Client: A phenylalanine sits on a strand of my target, beside an aspartate and near a proline. The target is a DUF4369 domain-containing protein from Bacteroidota, and I have an 88-residue helical minibinder for that site.

Target sequence: MKKLLAALFIASTAVIIAQPKGKDPKMAATLSPGYYCNLKGDTIKGEIQSNPTNGEPELYRGFNFKPKGNGKLVAISNKKAKCYGFDGRHFTLIPFDADFVYIEYLSKGRLNFMEYKYAGSVAGQPGIESIFFIQDTKADEASKELRELKQISTKFYKKDVKPYMKDQIATWDNLDKFTFRKEALINAINEFNTYYPSSSSAGKNDVEIEKVGDQPKEETE

Starting binder: MTLEEKYEQFARDFAEYEARLDALEAAGSGGLEEVRRLKALVNRALYQIFMTGAHVEDPDLARRYEELFDAYLELARRVVALERERAQ

The two are predicted to dock like this:
């Protein structure tokens, strides 16, 4: 188990580090207007490489950033970036499985719905696999603790989600009992969030992350 | 509490968590619930350390930050490995 996980992380890192030699048009970066959040909570605007060389899962391990005005496209260390985004997509850093990974918000509101993608096996073939999370933002605010993320089972996803959607809605009731469909769950959660109070915003996760016991005193001007 | 005082507390907690993990490893079997509680504590501490990075201005504290981060990350890896071993 440990050796397999380490090999997966090493292979992902090697893919990010192993740059092809020579001029290959497929290796040209596509840059999208975007941002990242530094540790101080500042949003640093620039461009994010939106076409990672070895595919979609790279976005969940790290990102390449080009500062505004001047500079080259560079990888930003996970130790120095709390979040990043581009093209309406927003990724936030979490501790996961003995590492730090970026997860993407699929829905924001009273309930956050998020995804982590990694290279794995799909029906016995190499492919992209996903792990999904749900977070009740009202409970996080009340507890003043680090965000509590519930990993949901795609096989039993309605069982995992039901405690969070106490007031059932028609789209939730119409969800297939056995077949997980990501877009259908996004729609149900978006509908739930429409009817209930929300603290959601693109940068909200950084504030919620800092709610743990040693929260600095609020200063007046 | 100053950032230096917070880092001293994280270092003391690390020694406690490491000792608890050593004991759980030495037991050879069982203790999955306790392993999972330790995982939660270690993951929480690791994330709290990460969040202090916003306040590090002093080079000596920056070194302390990175040392603590790396130590807790390695401890988290050990706890996760034990969890997976005991869950089988």
């Amino acid at each position: 188990m440990k050796k397999l996980l380490a090999a997966l992380f090493i292979a992902s890192t090697a893919v990010i580090i192993a740059q092809p030699k020579g001029k290959d048009p497929k290796m040209a970066a596509t840059l999208s207007p975007g941002y990242y959040c530094n540790l101080k909570g500042d949003t640093i605007k620039g461009e994010i490489q939106s076409n990672p060389t070895n595919g979609e899962p790279e976005l969940y391990r790290g990102f390449n950033f080009k500062p505004k005005g001047n500079g080259k496209l560079v990888a930003i260390s996970n130790k120095k970036a709390k979040c990043y985004g581009f093209d309406g997509r927003h990724f936030t850093l979490i501790p996961f499985d003995a590492d730090f990974v970026y997860i993407e918000y699929l829905s924001k509101g009273r309930l956050n719905f998020m995804e982590y993608k990694y290279a794995g096996s799909v029906a016995g073939q190499p492919g992209i696999e996903s792990i999904f999370f749900i977070q009740d933002t009202k409970a996080d605010e009340a507890s003043k603790e680090l965000r509590e993320l519930k990993q949901i089972s795609t096989k039993f996803y309605k069982k995992d989600v039901k405690p969070y959607m106490k007031d059932q809605i028609a789209t939730w009731d119409n969800l297939d009992k056995f077949t997980f469909r990501k877009e259908a769950l996004i729609n149900a959660i978006n509908e739930f969030n429409t009817y209930y109070p929300s603290s959601s915003s693109a940068g909200k996760n950084d504030v919620e992350i800092e709610k743990v016991g040693d929260q600095p005193k609020e200063e007046t001007e | 509490m100053t950032l230096e005082e917070k880092y001293e507390q994280f270092a003391r907690d690390f020694a406690e968590y490491e000792a608890r993990l050593d004991a759980l490893e030495a037991a050879g079997s069982g203790g999955l619930e306790e392993v999972r509680r330790l995982k939660a504590l270690v993951n929480r501490a690791l994330y709290q350390i990460f969040m202090t990075g916003a306040h590090v201005e002093d080079p000596d504290l920056a070194r302390r930050y990175e040392e603590l981060f790396d130590a807790y990350l390695e401890l988290a890896r050990r706890v996760v490995a034990l969890e997976r071993e005991r869950a089988q």

Consultant: That is target F100. Every structure and outcome I describe comes from computation, with no experiment to confirm it. From binder helix 2, L46 and F50 lie against target F100, Y47 meets target P95, and R44 pairs with target E145. From helix 3, F69 also reaches F100, L73, R77 and V80 cover target D97 to D99, and D70 and R84 form salt bridges with target K79 and D97, respectively.

Client: Does F to L at binder position 69 tend to improve or spoil binding?

Consultant: It tends to improve predicted binding, so this variant becomes the parent sequence, the basis for further mutations and comparisons. Leucine touches target K79 and F100, as phenylalanine does. The binder shifts, bringing its L46 to target P95, L73 to F100 and A76 to A98, while its R77 loses a hydrogen bond to the A98 backbone. The smaller side chain may let its neighbours settle closer.

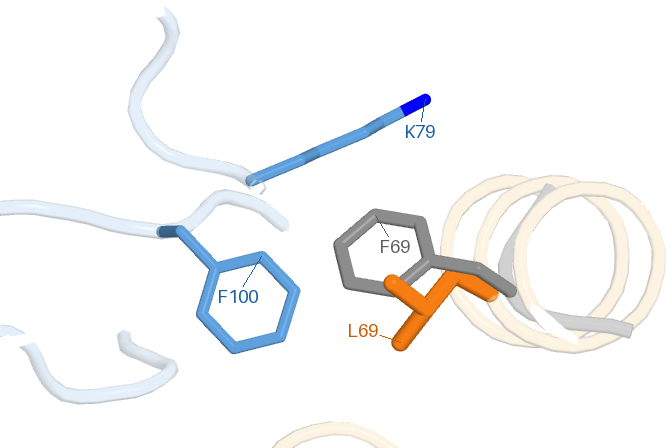
F to L at position 69 beside target K79 and F100, with the old side chain gray, the new one orange and target residues blue. Here and below, any dashes link polar atoms that lie close in one sampled model; the description keeps to bonds found in a majority of the models.

Client: If F to A at position 50 and L to S at position 73 were the only differences from the parent sequence, would binding remain the same?

Consultant: No, it would be expected to fall sharply. In the parent, F50 spans target L39, K79, K82, L93 and F100, and L73 covers target D99 and F100. The variant cannot be placed reliably. Removing nonpolar bulk from both helices is a likely cause, though neither mutation can be singled out.

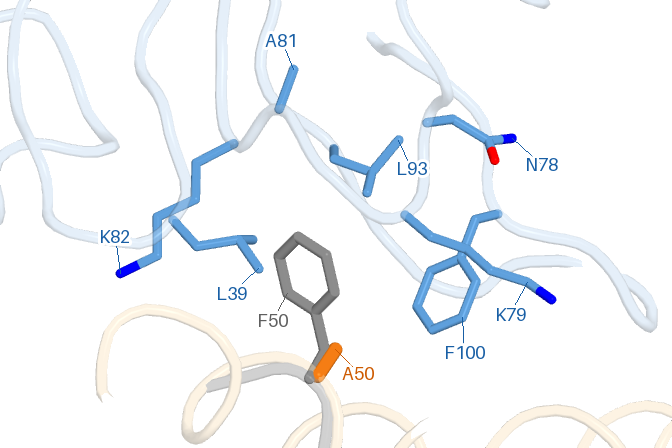
F to A at position 50, laid onto the parent's pose, with target L39, K79, K82, L93 and F100.

Client: After L to V at position 46 and M to W at position 51, does the binder attach better?

Consultant: No, it is predicted to attach less well. Valine keeps target F100 but loses P95. Tryptophan adds target L39 and L93 to methionine's contact with K82, yet the binder moves, its F50 leaving target K82 and its L73 leaving D99. The wider reach apparently fails to repay those losses.

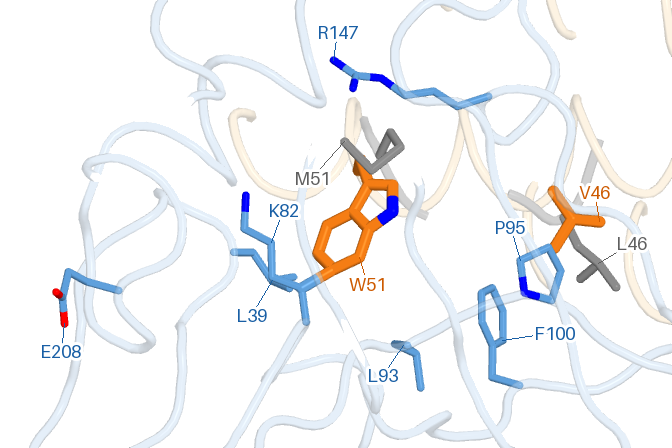
L to V at position 46 and M to W at position 51, with target L39, K82, L93, P95 and F100.

Client: Does L to E at position 73 favour binding or disfavour it?

Consultant: The prediction strongly disfavours it. Leucine rests against target D99 and F100, whereas with glutamate no dependable arrangement emerges. A negative charge probably suits neither the aspartate nor the nonpolar ring.

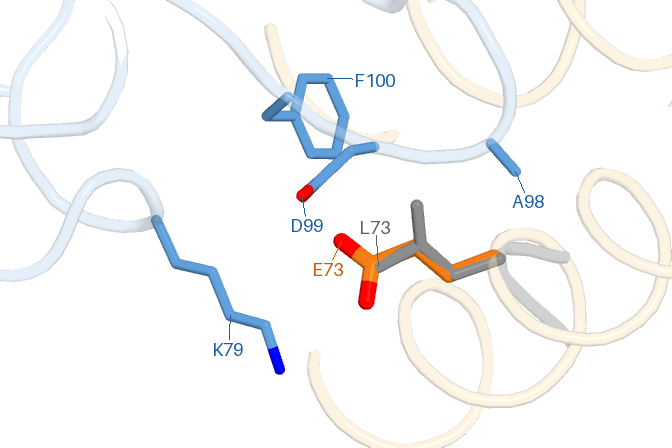
L to E at position 73, laid onto the parent's pose, with target K79, A98, D99 and F100.

Client: Do D to Q at position 70 and R to I at position 77 make this a weaker binder?

Consultant: Yes, a weaker one, as modelled. Neutral glutamine gives up the salt bridge to target K79, while isoleucine keeps arginine's contact with target A98. Binder F50 also slips off target K82, and L73 off D99. Either mutation could be responsible.

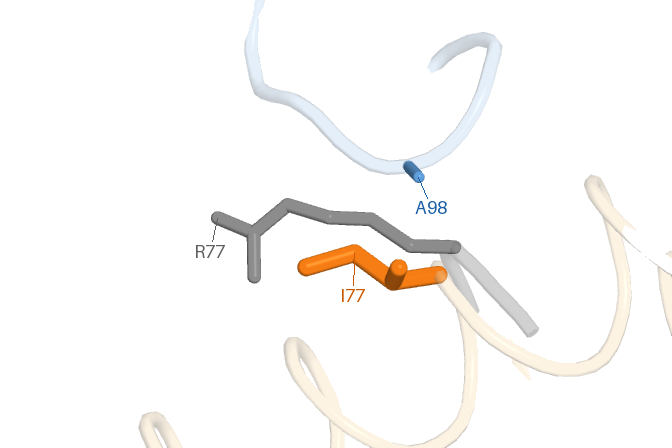
R to I at position 77 beside target A98.

Client: Does L to F at position 46 tend to improve or spoil binding?

Consultant: It spoils predicted binding badly. Leucine fits against target P95 and F100, but with phenylalanine the binder's placement becomes uncertain. Both are hydrophobic, so the ring's size or shape is the likely trouble.

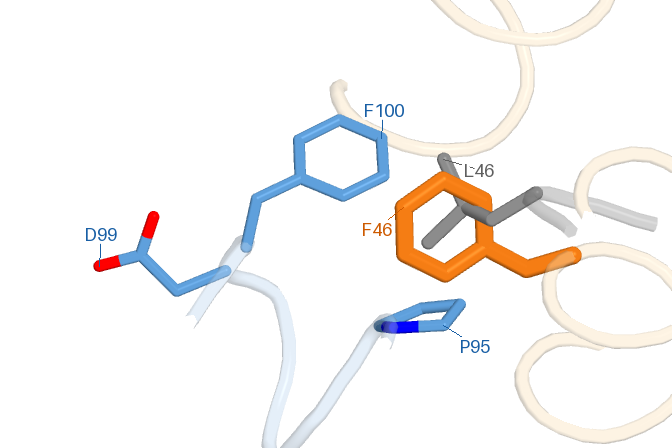
L to F at position 46, with target P95, D99 and F100.

Client: With only E to R at position 18 and D to E at position 70, would binding remain the same?

Consultant: Yes, computed binding would stay about the same, and the parent sequence stands. Position 18, on helix 1, has no lasting target contact with either charge. E70 loses aspartate's salt bridge to target K79, which suggests that this pairing is dispensable.

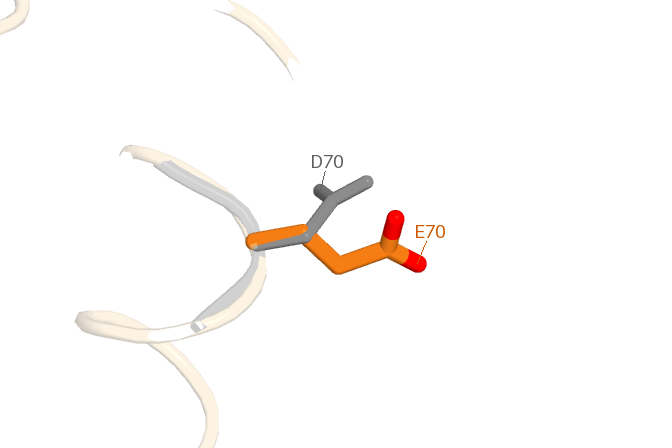
D to E at position 70, with the old binder laid onto the new pose and no target residue near enough to draw.

Client: After L to F at position 3 and D to E at position 70, does the binder attach better than before?

Consultant: Yes, far better in the prediction, and both mutations enter the parent sequence. Neither residue at position 3 engages the target consistently, and E70 only grazes target K79 in place of the salt bridge. The binder repositions: its N43 meets target P95, R44 pairs with E148, and H55 reaches K40. Meanwhile its L46 leaves target F100, F50 leaves K82, and L73 leaves D99. The mutated residues' own contacts do not explain the gain, and neither mutation is seen alone.

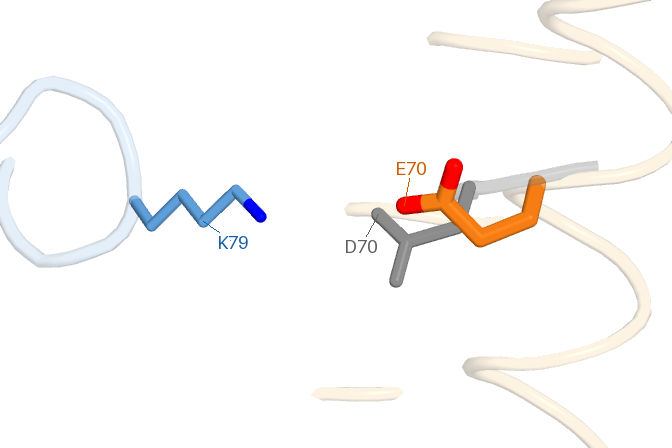
D to E at position 70 beside target K79.

Client: Do L to I at position 46 and H to F at position 55 favour binding or disfavour it?

Consultant: They disfavour modelled binding. Position 46 trades target P95 for F100, while position 55 stays against target K40. Binder R44 loses its bridge to target E148, and binder L69 loses F100. Isoleucine branches near the backbone, like valine, and may fit poorly here, though both come with a second mutation.

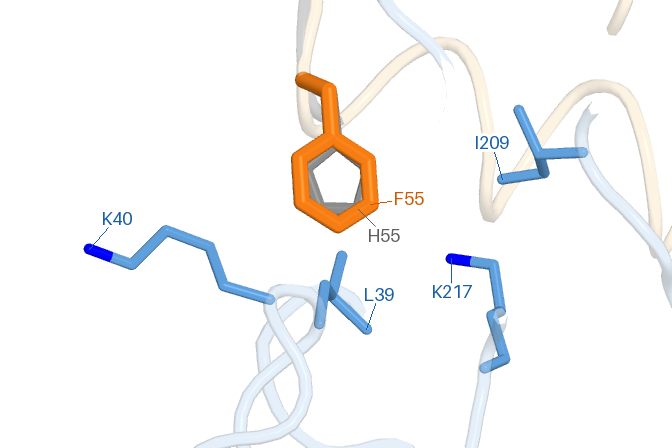
H to F at position 55, with the old binder laid onto the new pose, near target L39, K40, I209 and K217.

Client: Do N to W at position 43 and R to H at position 44 weaken the binder?

Consultant: Yes, it is predicted to be much weaker. Position 43 moves from target P95 to F96, and histidine lies against target K144 instead of pairing with E148. Added bulk, lost charge or both could account for it.

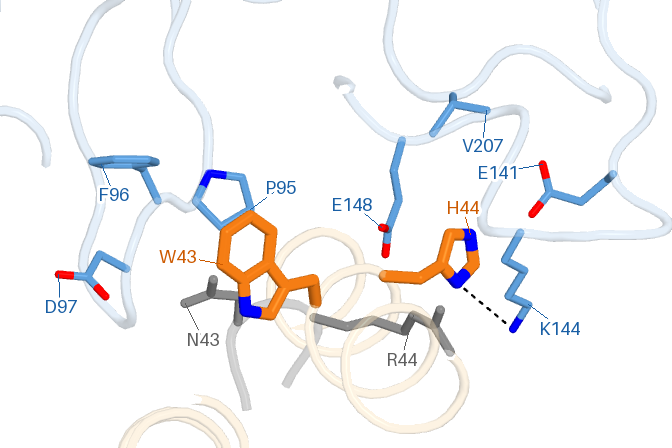
N to W at position 43 and R to H at position 44, with target P95, F96, K144 and E148.

Client: Do A to M at position 54 and R to V at position 77 tend to improve or spoil binding?

Consultant: They are expected to spoil it severely. Methionine keeps alanine's contact with target L39 and adds K82, while the short valine scarcely reaches target A98, where arginine rests. Binder N43, F50 and H55 lose target P95, K79 and K40, respectively. Crowding on helix 2 or lost reach on helix 3 may unseat the binder.

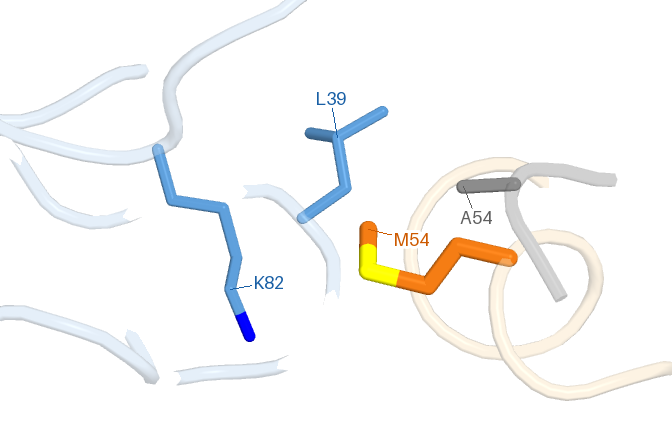
A to M at position 54, with target L39 and K82.

Client: If Y to F at position 65 were the only difference, would binding remain the same?

Consultant: Yes, roughly, by the prediction, so the parent keeps tyrosine. The pose shifts, but neither ring makes a sustained target contact from this helix 3 position, so the hydroxyl seems to matter little.

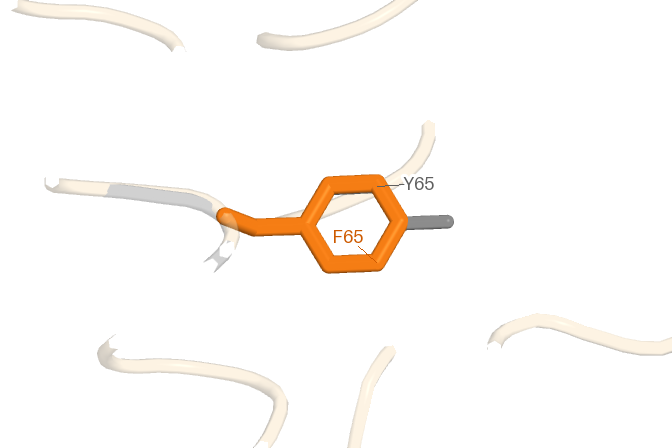
Y to F at position 65, with the old binder laid onto the new pose and no target residue near enough to draw.

Client: After F to R at position 50, does the binder attach better?

Consultant: Yes, it is computed to attach better, and R50 joins the parent sequence. Arginine retains target L39, K79 and F100, gives up L93, and donates a hydrogen bond to the backbone of target N78. Binder M51 also gains target L39. Arginine's long carbon stem plausibly replaces much of the ring's packing while its tip finds a polar partner.

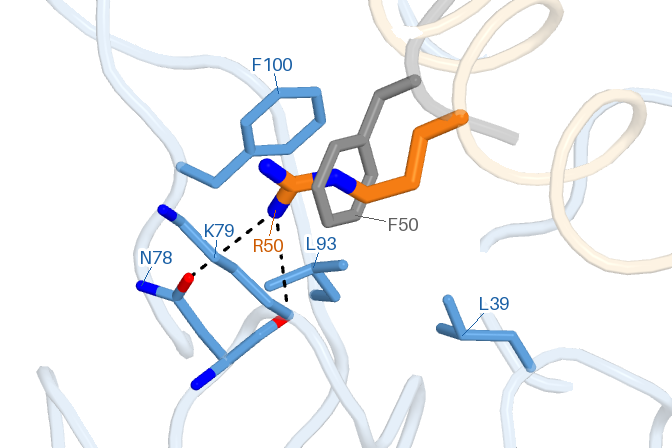
F to R at position 50, with target L39, N78, K79, L93 and F100.

Client: Does H to I at position 55 favour binding or disfavour it?

Consultant: Neither, it seems from the prediction, and histidine stays. Both side chains lean on target K40, so that contact appears not to need histidine's polar ring.

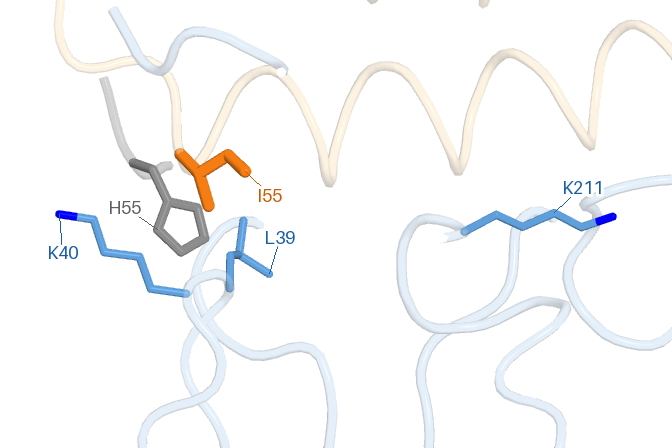
H to I at position 55, with target L39, K40 and K211.

Client: Does R to L at position 50 make this a weaker binder?

Consultant: Not weaker, just about equivalent as modelled, and the parent keeps arginine. Leucine loses the hydrogen bond to target N78 but holds L39, K79 and F100. That suggests arginine's advantage over phenylalanine owes more to the fit of a nonaromatic chain than to charge or hydrogen bonding.

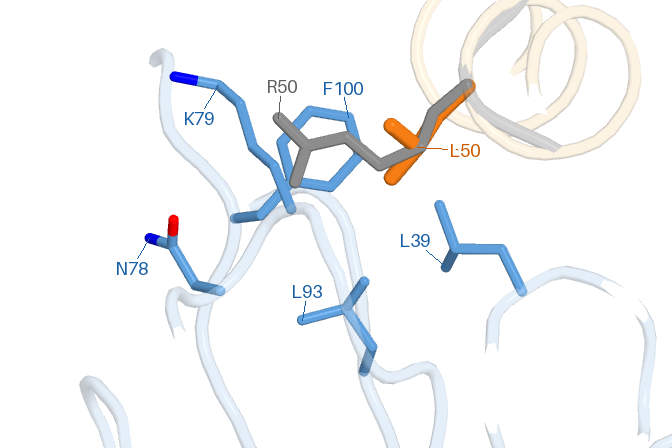
R to L at position 50, with the old binder laid onto the new pose, near target L39, N78, K79 and F100.

Client: Does H to F at position 55, on its own, tend to improve or spoil binding?

Consultant: It seems to do neither to predicted binding, and it is not kept. Phenylalanine preserves the contact with target K40. This points to isoleucine at position 46 as the liability in the earlier pair, although the parent sequence now differs.

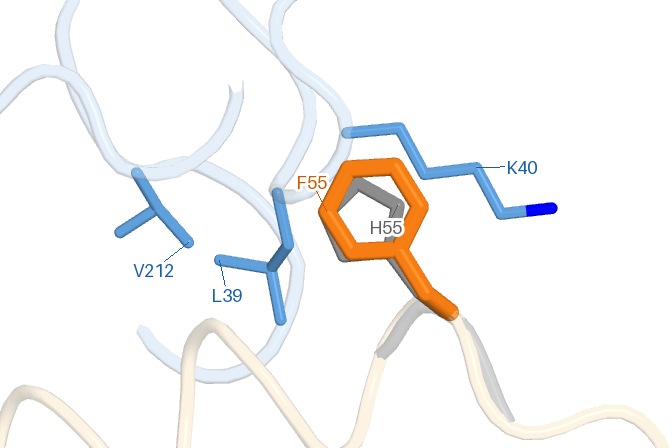
H to F at position 55, with the old binder laid onto the new pose, near target L39, K40 and V212.

Client: If R to A at position 44 were the only difference, would binding remain the same?

Consultant: Yes, it would be expected to stay much the same, so arginine remains. In the current parent, R44 forms a salt bridge with target E145. Alanine instead touches target K211, and binder Q48 gains a hydrogen bond to the backbone of target I209, perhaps offsetting the loss.

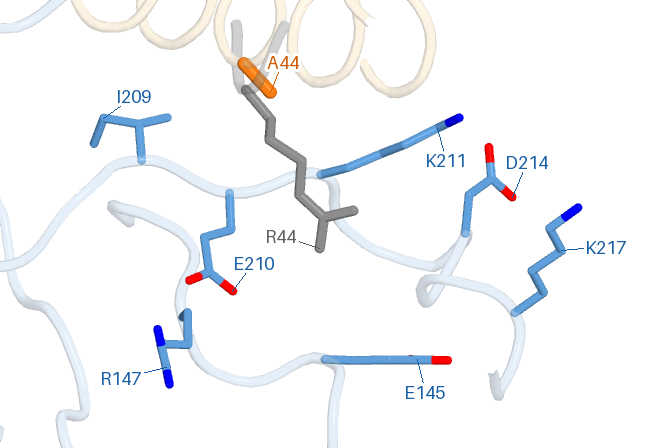
R to A at position 44, with target E145, I209 and K211.

Client: After L to E at position 46 and Y to F at position 47, does the binder attach better?

Consultant: No, far less well in the prediction. Leucine sits against target P95, whereas glutamate only brushes P95 and F100. Position 47 keeps target P95 and exchanges E208 for L146. A charge on this nonpolar patch is my main suspect, but the lost hydroxyl may contribute.

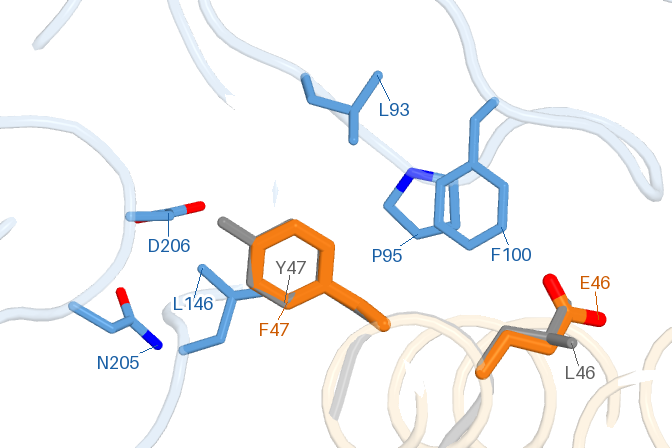
L to E at position 46 and Y to F at position 47, with the old binder laid onto the new pose, near target L93, P95, F100 and L146.

Client: Which variant comes out best overall?

Consultant: The one carrying L to F at position 3, F to R at position 50, F to L at position 69 and D to E at position 70. Its predicted binding is far better than the starting binder's, and its interface is modelled with confidence.

Its sequence: MTFEEKYEQFARDFAEYEARLDALEAAGSGGLEEVRRLKALVNRALYQIRMTGAHVEDPDLARRYEELLEAYLELARRVVALERERAQ

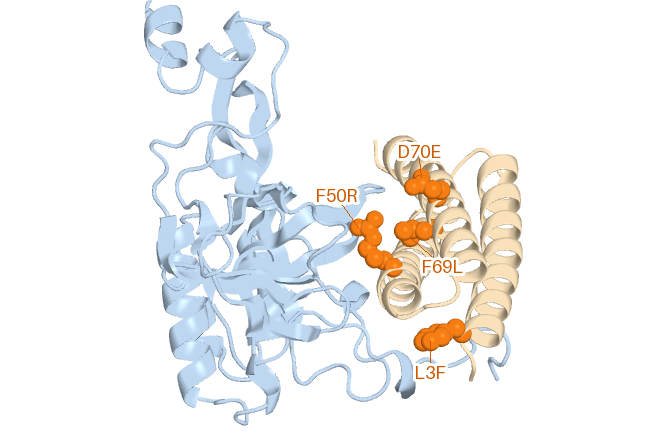
The whole final complex, with the target pale blue, the binder pale orange and side chains that differ from the start as orange spheres.

Client: What does this target want from a binder?

Consultant: The predictions favour two helices covering target P95, F100 and the nearby loops. On binder helix 2, they favour leucine at position 46, joined by N43 and Y47 around target P95, and arginine or leucine at position 50 against target L39, K79 and F100. Binder M51 and A54 also meet L39. Position 55 accepts histidine, isoleucine or phenylalanine, and position 44 tolerates alanine.

On helix 3, they prefer leucine to phenylalanine at position 69, and leucine to glutamate at position 73, even though L73 has no regular contact in the final pose. Binder A76, R77 and V80 cover the target's D97 and A98 loop, with R84 pairing with D97. Binder F3 and E70 are favoured together, for unclear reasons.

The predictions argue against an aromatic ring at position 46, and probably against charge or branching near the backbone there. On the evidence of paired mutations only, they also discourage shrinking positions 50 and 73 together, combining W43 with H44, and combining M54 with V77.